Biochemist: A phenylalanine stands out from a helix at this site on ribosomal RNA large subunit methyltransferase H, a bacterial enzyme. The starting design against it is a helical minibinder of 63 residues.

The target is: MKIKLICIGKTSKSFLKEGEELYLKRISHYCNIEKIEISELKNTKKLSIKEIKQKEGKLILKHINKEDNIILLDESGKEFKSLDFSIYLNKKINLTRKNLSFIIGGSYGFSNEIYRRADEQVSLSKMTFSHQMIRLFFLEQIYRCYTIINGKPYHNE

The starting binder is: YEEMLALIRANAKKKILDVYEILFREFKRQSKSTAQGLDRLVHFLQTNPEAQRLLQAVAEAEQ

The two are predicted to dock like this:
């Protein structure tokens, strides 16, 4: 199984890059994981919000396969506490043979095409943390999931 | 976490990502390692409702 985290835009702050790398390295001991950063659209001043979302959606679709299980990290999705999200992830990891792709959209959210393709939608608590913080939070949750699956000390409860 | 809440309040006019970085640096300073500091930051942000409210206000003011 391969896990992908597909994001719009590069992580801009060095401490976030450092944190993402830390969790990616920890997770890589348990499974194959890849972070994919899709470049932000250029010259968007003349584009409507709908046009921006449509273009970002088409770029996202290039990184997923027909048989992939697609999960959106979206404010409107089901909200999870940390432990509950780890339980959700555990079920996904153990019950599917499909590759998992988690997608964080751009500042405006997802196109209708992306919503129609997605298999599930989840929220990782507060959208007020910016989309770049969501990446760090997500990677920590994946790692926490694997520590729980493997009976390792980590989770703070 | 009162110290961390005070940091958020003292820096409420800054950009949200800068406030996150200030919090990270303080958790790192108080921790045995960068990894521990990062883990503690993430836990604080996940579990402290007052931090969440204060940070939401910082983000809204940035807009």
């Amino acid at each position: 199984m391969k896990i992908k985290l597909i994001c719009i835009g590069k992580t801009s702050k060095s401490f976030l890059k450092e944190g993402e790398e830390l969790y990616l390295k920890r997770i890589s001991h348990y499974c194959n994981i890849e972070k994919i950063e899709i470049s932000e659209l250029k010259n968007t001043k003349k584009l409507s919000i709908k046009e921006i979302k449509q273009k970002e959606g088409k770029l996202i679709l290039k990184h997923i396969n027909k048989e992939d299980n697609i999960i959106l990290l979206d404010e409107s999705g089901k909200e999870f506490k940390s432990l509950d999200f780890s339980i959700y992830l555990n079920k996904k990891i153990n019950l599917t043979r499909k590759n998992l792709s988690f997608i964080i959209g751009g500042s405006y959210g997802f196109s209708n095409e992306i919503y129609r393709r997605a298999d599930e939608q989840v929220s990782l608590s507060k959208m007020t943390f910016s989309h770049q913080m969501i990446r760090l939070f997500f990677l920590e949750q994946i790692y926490r999931c694997y520590t729980i699956i493997n009976g390792k000390p980590y989770h703070n409860e | 976490y009162e110290e961390m809440l005070a940091l958020i309040r003292a820096n409420a006019k800054k950009k949200i990502l800068d406030v996150y970085e200030i919090l990270f640096r303080e958790f790192k300073r108080q921790s045995k390692s960068t990894a521990q500091g990062l883990d503690r930051l993430v836990h604080f942000l996940q579990t402290n409702p007052e931090a969440q409210r204060l940070l939401q206000a910082v983000a809204e003011a940035e807009q």

Structural biologist: That is the target's Phe15, in a site that also includes Met133, Phe137 and the charged Lys13, Arg26 and Glu140. Every structure and binding effect we discuss is computed, not measured.

Biochemist: Take E21D with F24N. Binder Glu21 and Phe24, on helix 2, both touch target Phe15, and Glu21 forms a salt bridge with target Lys13. Is this variant better, worse or the same as its parent, the best design so far?

Structural biologist: About the same, by prediction, so the parent stays. Both shorter side chains still reach Phe15, and the loss of that salt bridge seems tolerable.

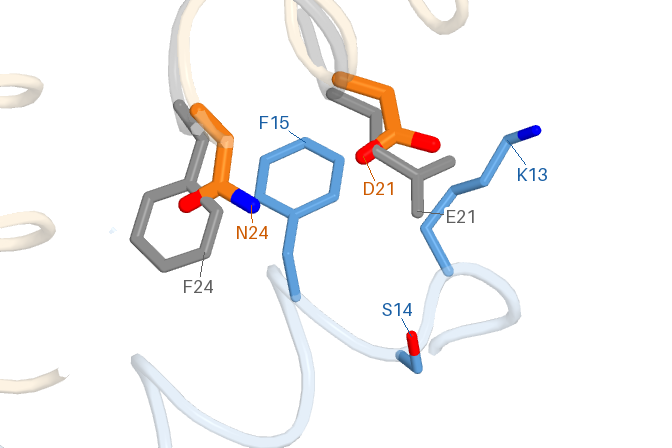
E21D and F24N near target Lys13 and Phe15, with old side chains gray, new ones orange and target residues blue. Throughout, dashed lines are the polar contacts of just the one model drawn; some don't hold up in repeat predictions, and the text doesn't count them.

Biochemist: Next come Y20F and L41F. Binder Tyr20 lies against target Phe15, Phe129 and Met133, while Leu41 on helix 3 has no steady contact. Does this variant hold on more tightly?

Structural biologist: In the model, yes, and it becomes the parent. Phe20 keeps Phe15 and Met133, and Phe41 now reaches Phe15. The larger ring may fill space that leucine leaves empty, though this pair alone cannot separate the mutations.

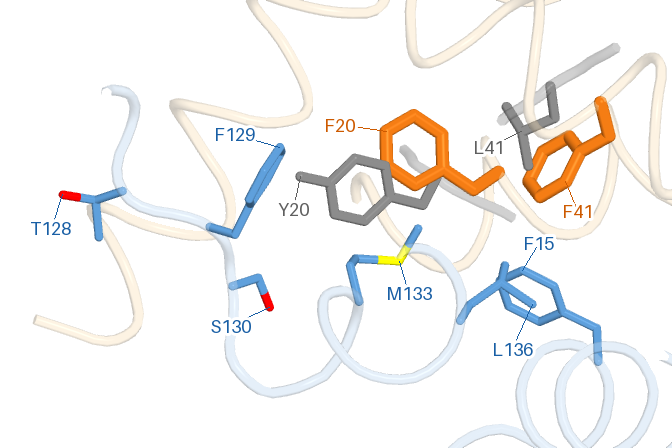
Y20F and L41F beside target Phe15, Phe129 and Met133.

Biochemist: Binder His43, on helix 3, makes no lasting contact. With H43D, does the binder become less sticky?

Structural biologist: No, it is predicted to be about equally sticky, and the parent stays. Asp43 sits near the like charge of target Glu157, apparently at little cost.

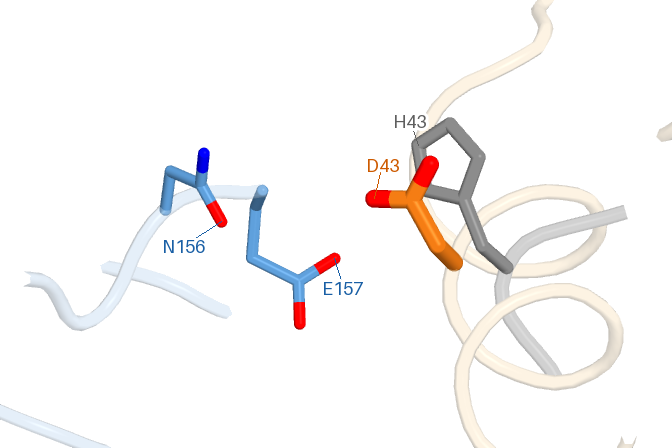
H43D near target Asn156 and Glu157.

Biochemist: On binder helix 2, Phe24 touches target Phe15 and Glu18, and Lys28 pairs with that glutamate. Does F24L with K28Y enhance binding?

Structural biologist: No, it reduces predicted binding and is dropped. Leu24 keeps only Phe15, Tyr28 just grazes Glu18, and the binder shifts, taking its Phe41 off Phe15. The lost salt bridge and ring packing could both contribute.

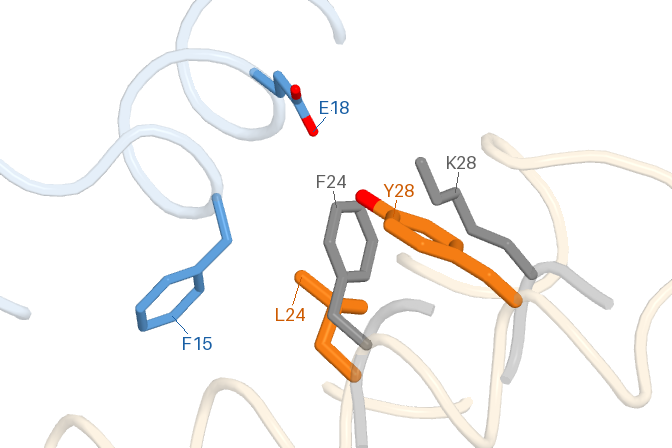
F24L and K28Y beside target Phe15 and Glu18.

Biochemist: Binder Phe20 rests on target Phe15 and Met133. Asp39, on helix 3, hydrogen-bonds to target Tyr23 and Tyr154 and pairs with Arg26. Does F20E with D39L strengthen the hold?

Structural biologist: No, computed binding gets weaker, so neither is kept. Glu20 puts a charge against the same nonpolar partners, while Leu39 touches Tyr154 but loses the polar bonds. Either mismatch could be responsible.

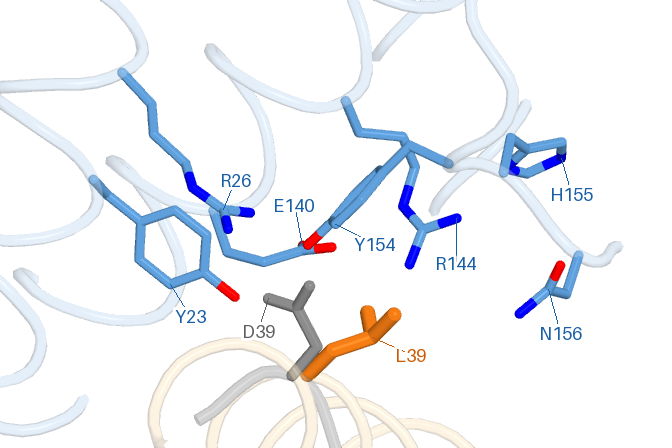
D39L among target Tyr23, Arg26 and Tyr154.

Biochemist: Binder Glu21 touches target Phe15, and Leu45 on helix 3 touches target Phe137. Does E21I with L45F damage the interface?

Structural biologist: Yes, predicted binding suffers badly, and the parent stays. Both new residues keep those partners, though binder Asp18 loses its salt bridge to target Lys13. The ring at 45 may crowd the interface, but the contacts don't explain so large a drop.

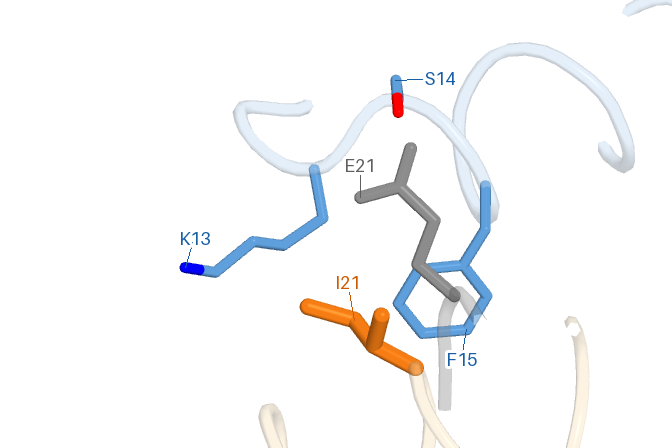
E21I near target Lys13 and Phe15.

Biochemist: F20Y restores the binder's original tyrosine, where phenylalanine now meets target Phe15 and Met133. Better, worse or the same?

Structural biologist: About the same in the prediction, so Phe20 stays. The tyrosine adds hydrogen bonds to target Thr128 and the Phe129 backbone, perhaps only repaying the cost of shedding water. Since this variant is the starting design plus L41F, Phe41 probably accounts for the earlier gain.

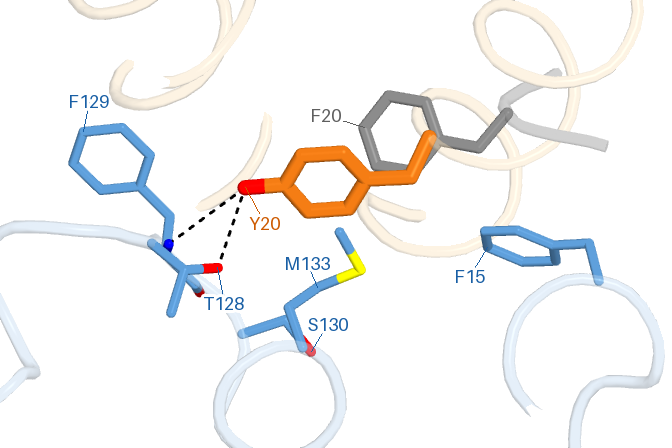
F20Y beside target Phe15, Thr128, Phe129 and Met133.

Biochemist: Binder Phe41 leans on target Phe15, and Leu55 on helix 4 on target Met133 and Phe137. Does the variant with F41D and L55Y hold on more tightly?

Structural biologist: Seemingly not; its predicted grip loosens greatly, and it is discarded. The binder cannot be placed reliably, so there are no new contacts to read. Burying aspartate among nonpolar residues is a plausible cause, as is the bulk of Tyr55.

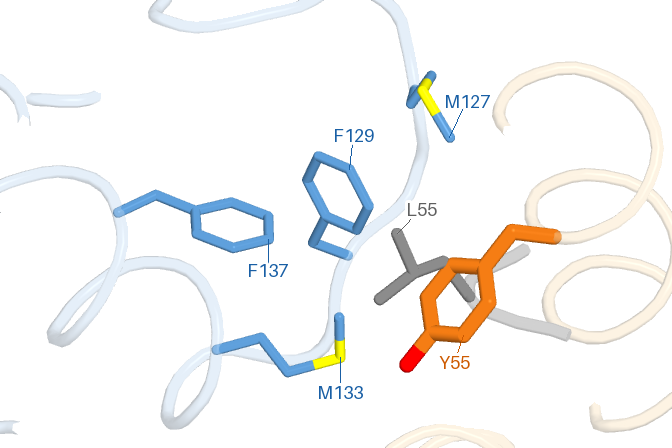
L55Y with target Met127, Phe129, Met133 and Phe137.

Biochemist: Binder Val42, on helix 3, nestles among target Tyr23, Leu136, Phe137 and Glu140. With V42R, does the binder become less sticky?

Structural biologist: Yes, far less sticky by prediction, so valine stays. Arg42 gains a salt bridge to Glu140 but approaches the positive charge of target Arg144. The binder shifts, and its Phe20 leaves target Phe15. This spot probably lacks room for a long, charged side chain.

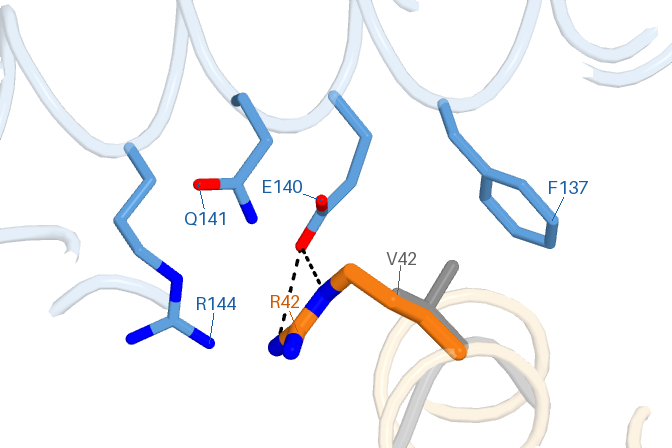
V42R near target Phe137, Glu140 and Arg144, with the old binder laid onto the new pose.

Biochemist: One turn away, binder Leu38 lies against target Gly19, Leu22 and Tyr23. Does L38Y enhance binding?

Structural biologist: Yes, it enhances predicted binding and becomes the parent. The pose shifts, and Tyr38 keeps those partners while reaching target Phe15 and Glu18. It hydrogen-bonds to Glu18 and the backbones of Phe15 and Gly19, and its own backbone bonds to Tyr23. Glycine has no side chain, which likely leaves room for a ring to lie close along that helix.

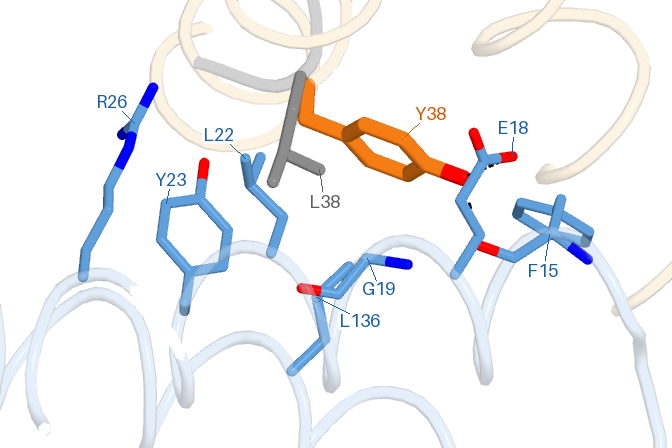
L38Y beside target Phe15, Glu18, Gly19, Leu22 and Tyr23.

Biochemist: Binder His43 still has no steady partner. Does H43D strengthen this parent's hold?

Structural biologist: No, computed binding stays roughly where it was, and histidine remains. Asp43 only brushes target Asn156, suggesting a peripheral position.

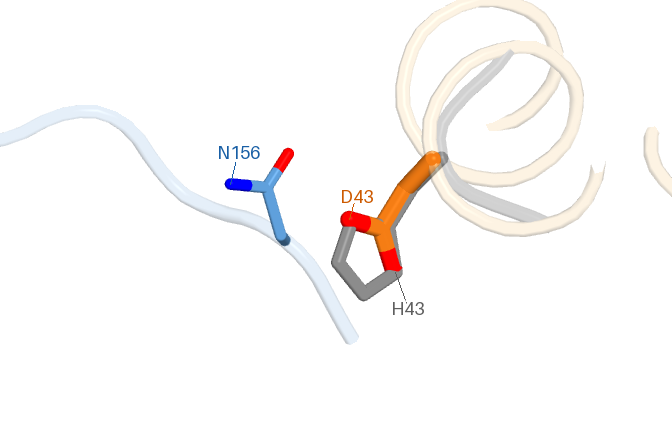
H43D near target Asn156.

Biochemist: Binder Lys28 has no steady contact in this parent. Does K28R damage the interface?

Structural biologist: No, binding is expected to hold, and the parent stays. Arg28 preserves the charge and scarcely reaches target Glu18, probably too little contact to matter.

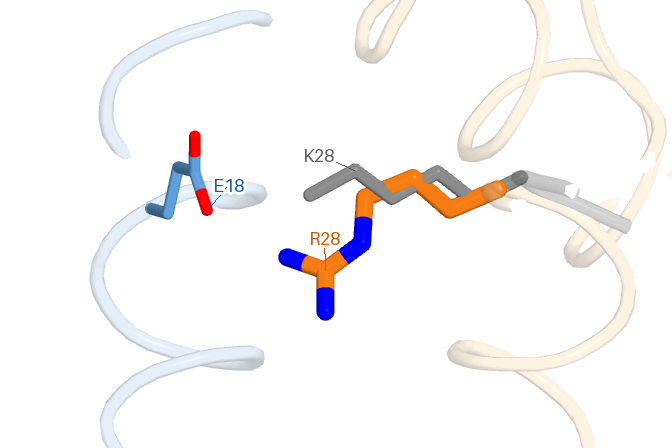
K28R near target Glu18.

Biochemist: Binder Asp18, on helix 2, pairs with target Lys13, and binder Phe24 touches target Phe15. Is D18T with F24Y better, worse or the same?

Structural biologist: Worse, by prediction, so neither is carried forward. Tyr24 keeps Phe15 and hydrogen-bonds to target Glu18, but Thr18 loses the salt bridge, and binder Tyr38 no longer packs against Phe15. Those losses may outweigh the new bond.

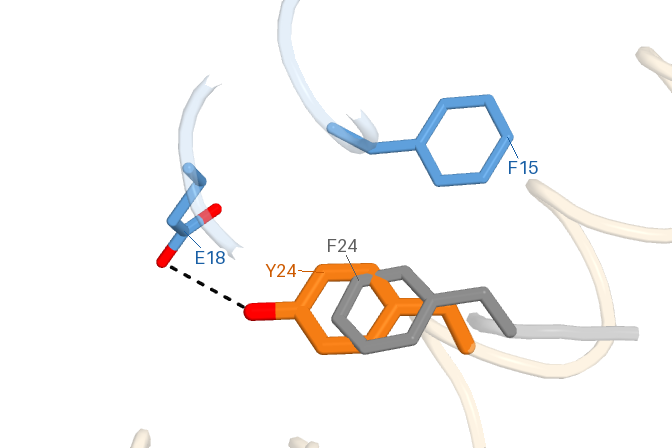
F24Y beside target Phe15 and Glu18.

Biochemist: On the same helix, binder Leu17 touches target Lys13, and Phe20 touches target Phe15, Met127 and Met133. Does L17W with F20Y give a tighter hold?

Structural biologist: Seemingly not; the modelled grip loosens, and the parent stays. Trp17 spreads across target Lys13, Phe15, Leu16, Ser130, Gln132 and Met133, yet Tyr20 keeps only Met133 and binder Asp18 loses its salt bridge. Tryptophan may be displacing its neighbours, since F20Y alone is neutral, although that holds for an earlier parent.

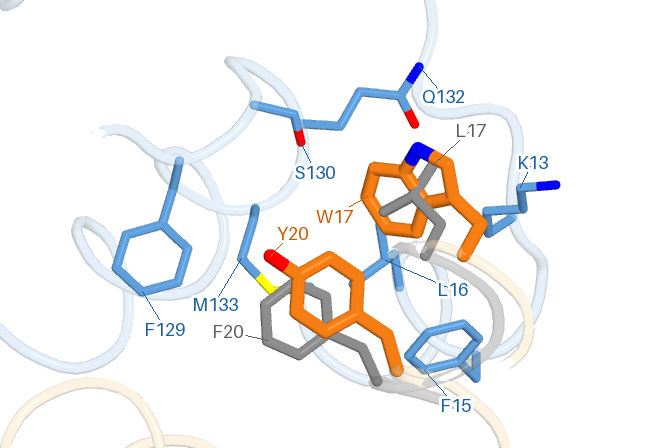
L17W and F20Y among target Lys13, Phe15, Gln132 and Met133.

Biochemist: Binder Ala61, near the end of helix 4, has no steady contact. With A61R, does the binder become less sticky?

Structural biologist: No, about equally sticky in the model, so alanine stays. Arg61 finds no partner either, presumably lying too far from the target.

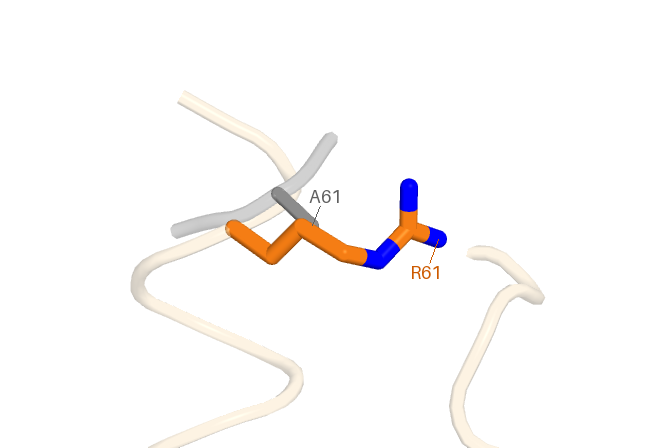
A61R, with no target residue close enough to be drawn.

Biochemist: Binder Val42 sits against target Leu136, Phe137 and Glu140, and Gln56 on helix 4 against target Phe129. Does V42E with Q56F enhance binding?

Structural biologist: No, it sharply reduces predicted binding and is dropped. The binder docks differently, with Glu42 at target Lys13 and Met133, and Phe56 at target Phe15, Gly19 and Leu136. Glutamate beside Glu140 could disfavor the parent's pose, though Q56F may share the blame.

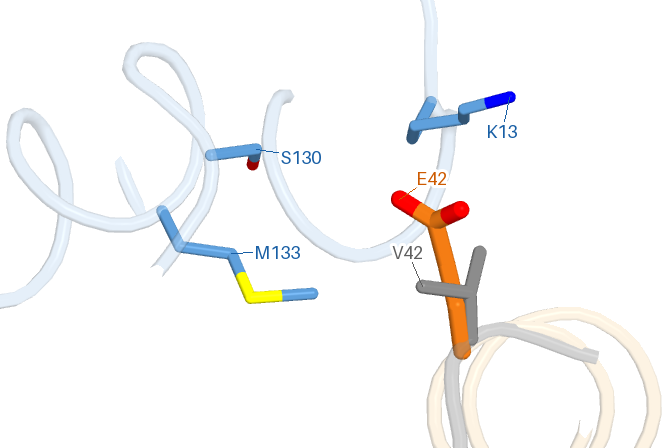
V42E near target Lys13, Ser130 and Met133, with the old binder laid onto the new pose.

Biochemist: Binder Leu55 now rests on target Met127. Does L55Q strengthen the hold?

Structural biologist: No, predicted binding gets weaker, so leucine stays. Gln55 touches target Phe129 instead, and binder Phe20 also loses Met127. A polar amide probably suits this greasy loop less well.

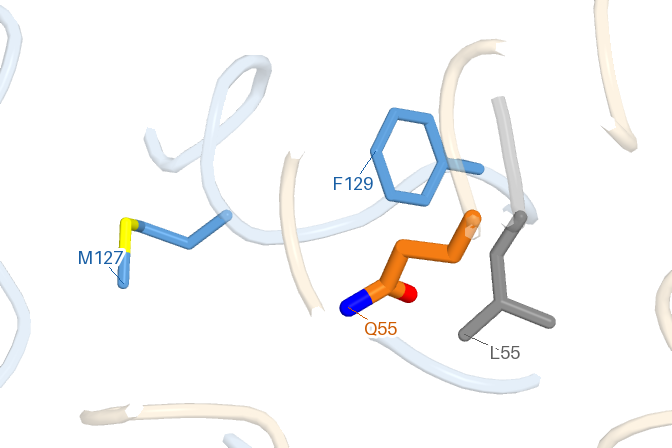
L55Q beside target Met127 and Phe129.

Biochemist: Binder Tyr38 packs and hydrogen-bonds along the target helix from Phe15 to Tyr23. Does Y38S damage the interface?

Structural biologist: Yes, binding is expected to suffer, and tyrosine stays. Ser38 only skims target Leu22 and Tyr23, and the hydrogen bonds disappear. A hydroxyl seems insufficient without the ring's reach and surface.

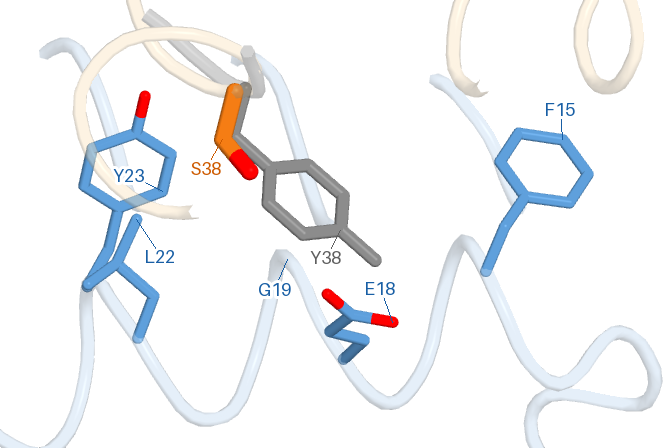
Y38S beside target Phe15, Glu18, Gly19, Leu22 and Tyr23.

Biochemist: Binder Phe20 meets target Phe15, Met127 and Met133, and Gln56 meets target Phe129. Is F20L with Q56V better, worse or the same?

Structural biologist: About the same, as computed, so the parent stays. Leu20 keeps only Met133, Val56 still touches Phe129, and binder Leu45 reaches Phe129 too. Smaller nonpolar residues seem adequate here, at least together.

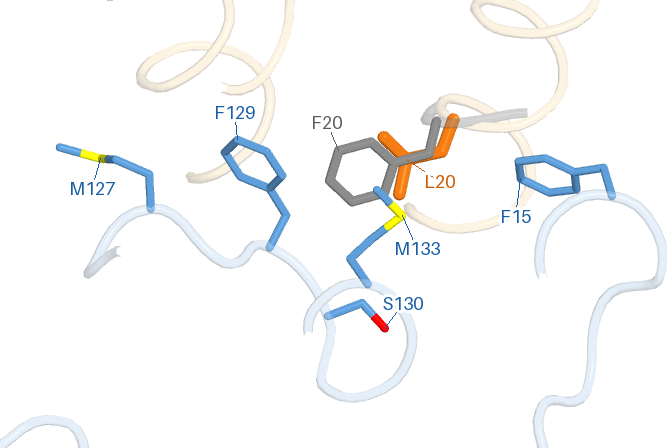
F20L near target Phe15, Met127 and Met133.

Biochemist: Which design comes out best overall?

Structural biologist: The one carrying Y20F, L41F and L38Y. It is predicted to bind far better than the start, with a confidently modelled interface.

Its sequence is: YEEMLALIRANAKKKILDVFEILFREFKRQSKSTAQGYDRFVHFLQTNPEAQRLLQAVAEAEQ

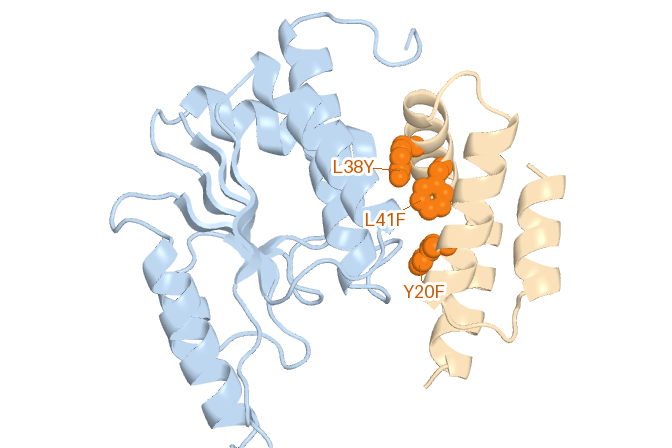
The whole final complex, with the target pale blue, the binder pale orange and the Y20F, L38Y and L41F side chains as orange spheres.

Biochemist: So what does this target want from a binder?

Structural biologist: The predictions favor an interface built on binder helix 3. That means a tyrosine at 38 lying over target Gly19, a phenylalanine at 41 against target Phe15, Met133 and Leu136, and a compact nonpolar residue such as valine at 42. Binder Asp39 seems suited to target Tyr23, Arg26 and Tyr154, and binder Asp18 to target Lys13, though the evidence for both comes from paired mutations. Binder position 55 favors leucine over glutamine, 20 accepts an aromatic ring or apparently leucine, and 43 and 61 tolerate the charges tried.

The predictions argue against arginine at 42 or a small residue at 38. Less certainly, they disfavor acids at 20, 41 and 42 and extra bulk at 17 and 45. An added salt bridge or a broader contact seems a poor trade when it disturbs the binder's packing around target Phe15.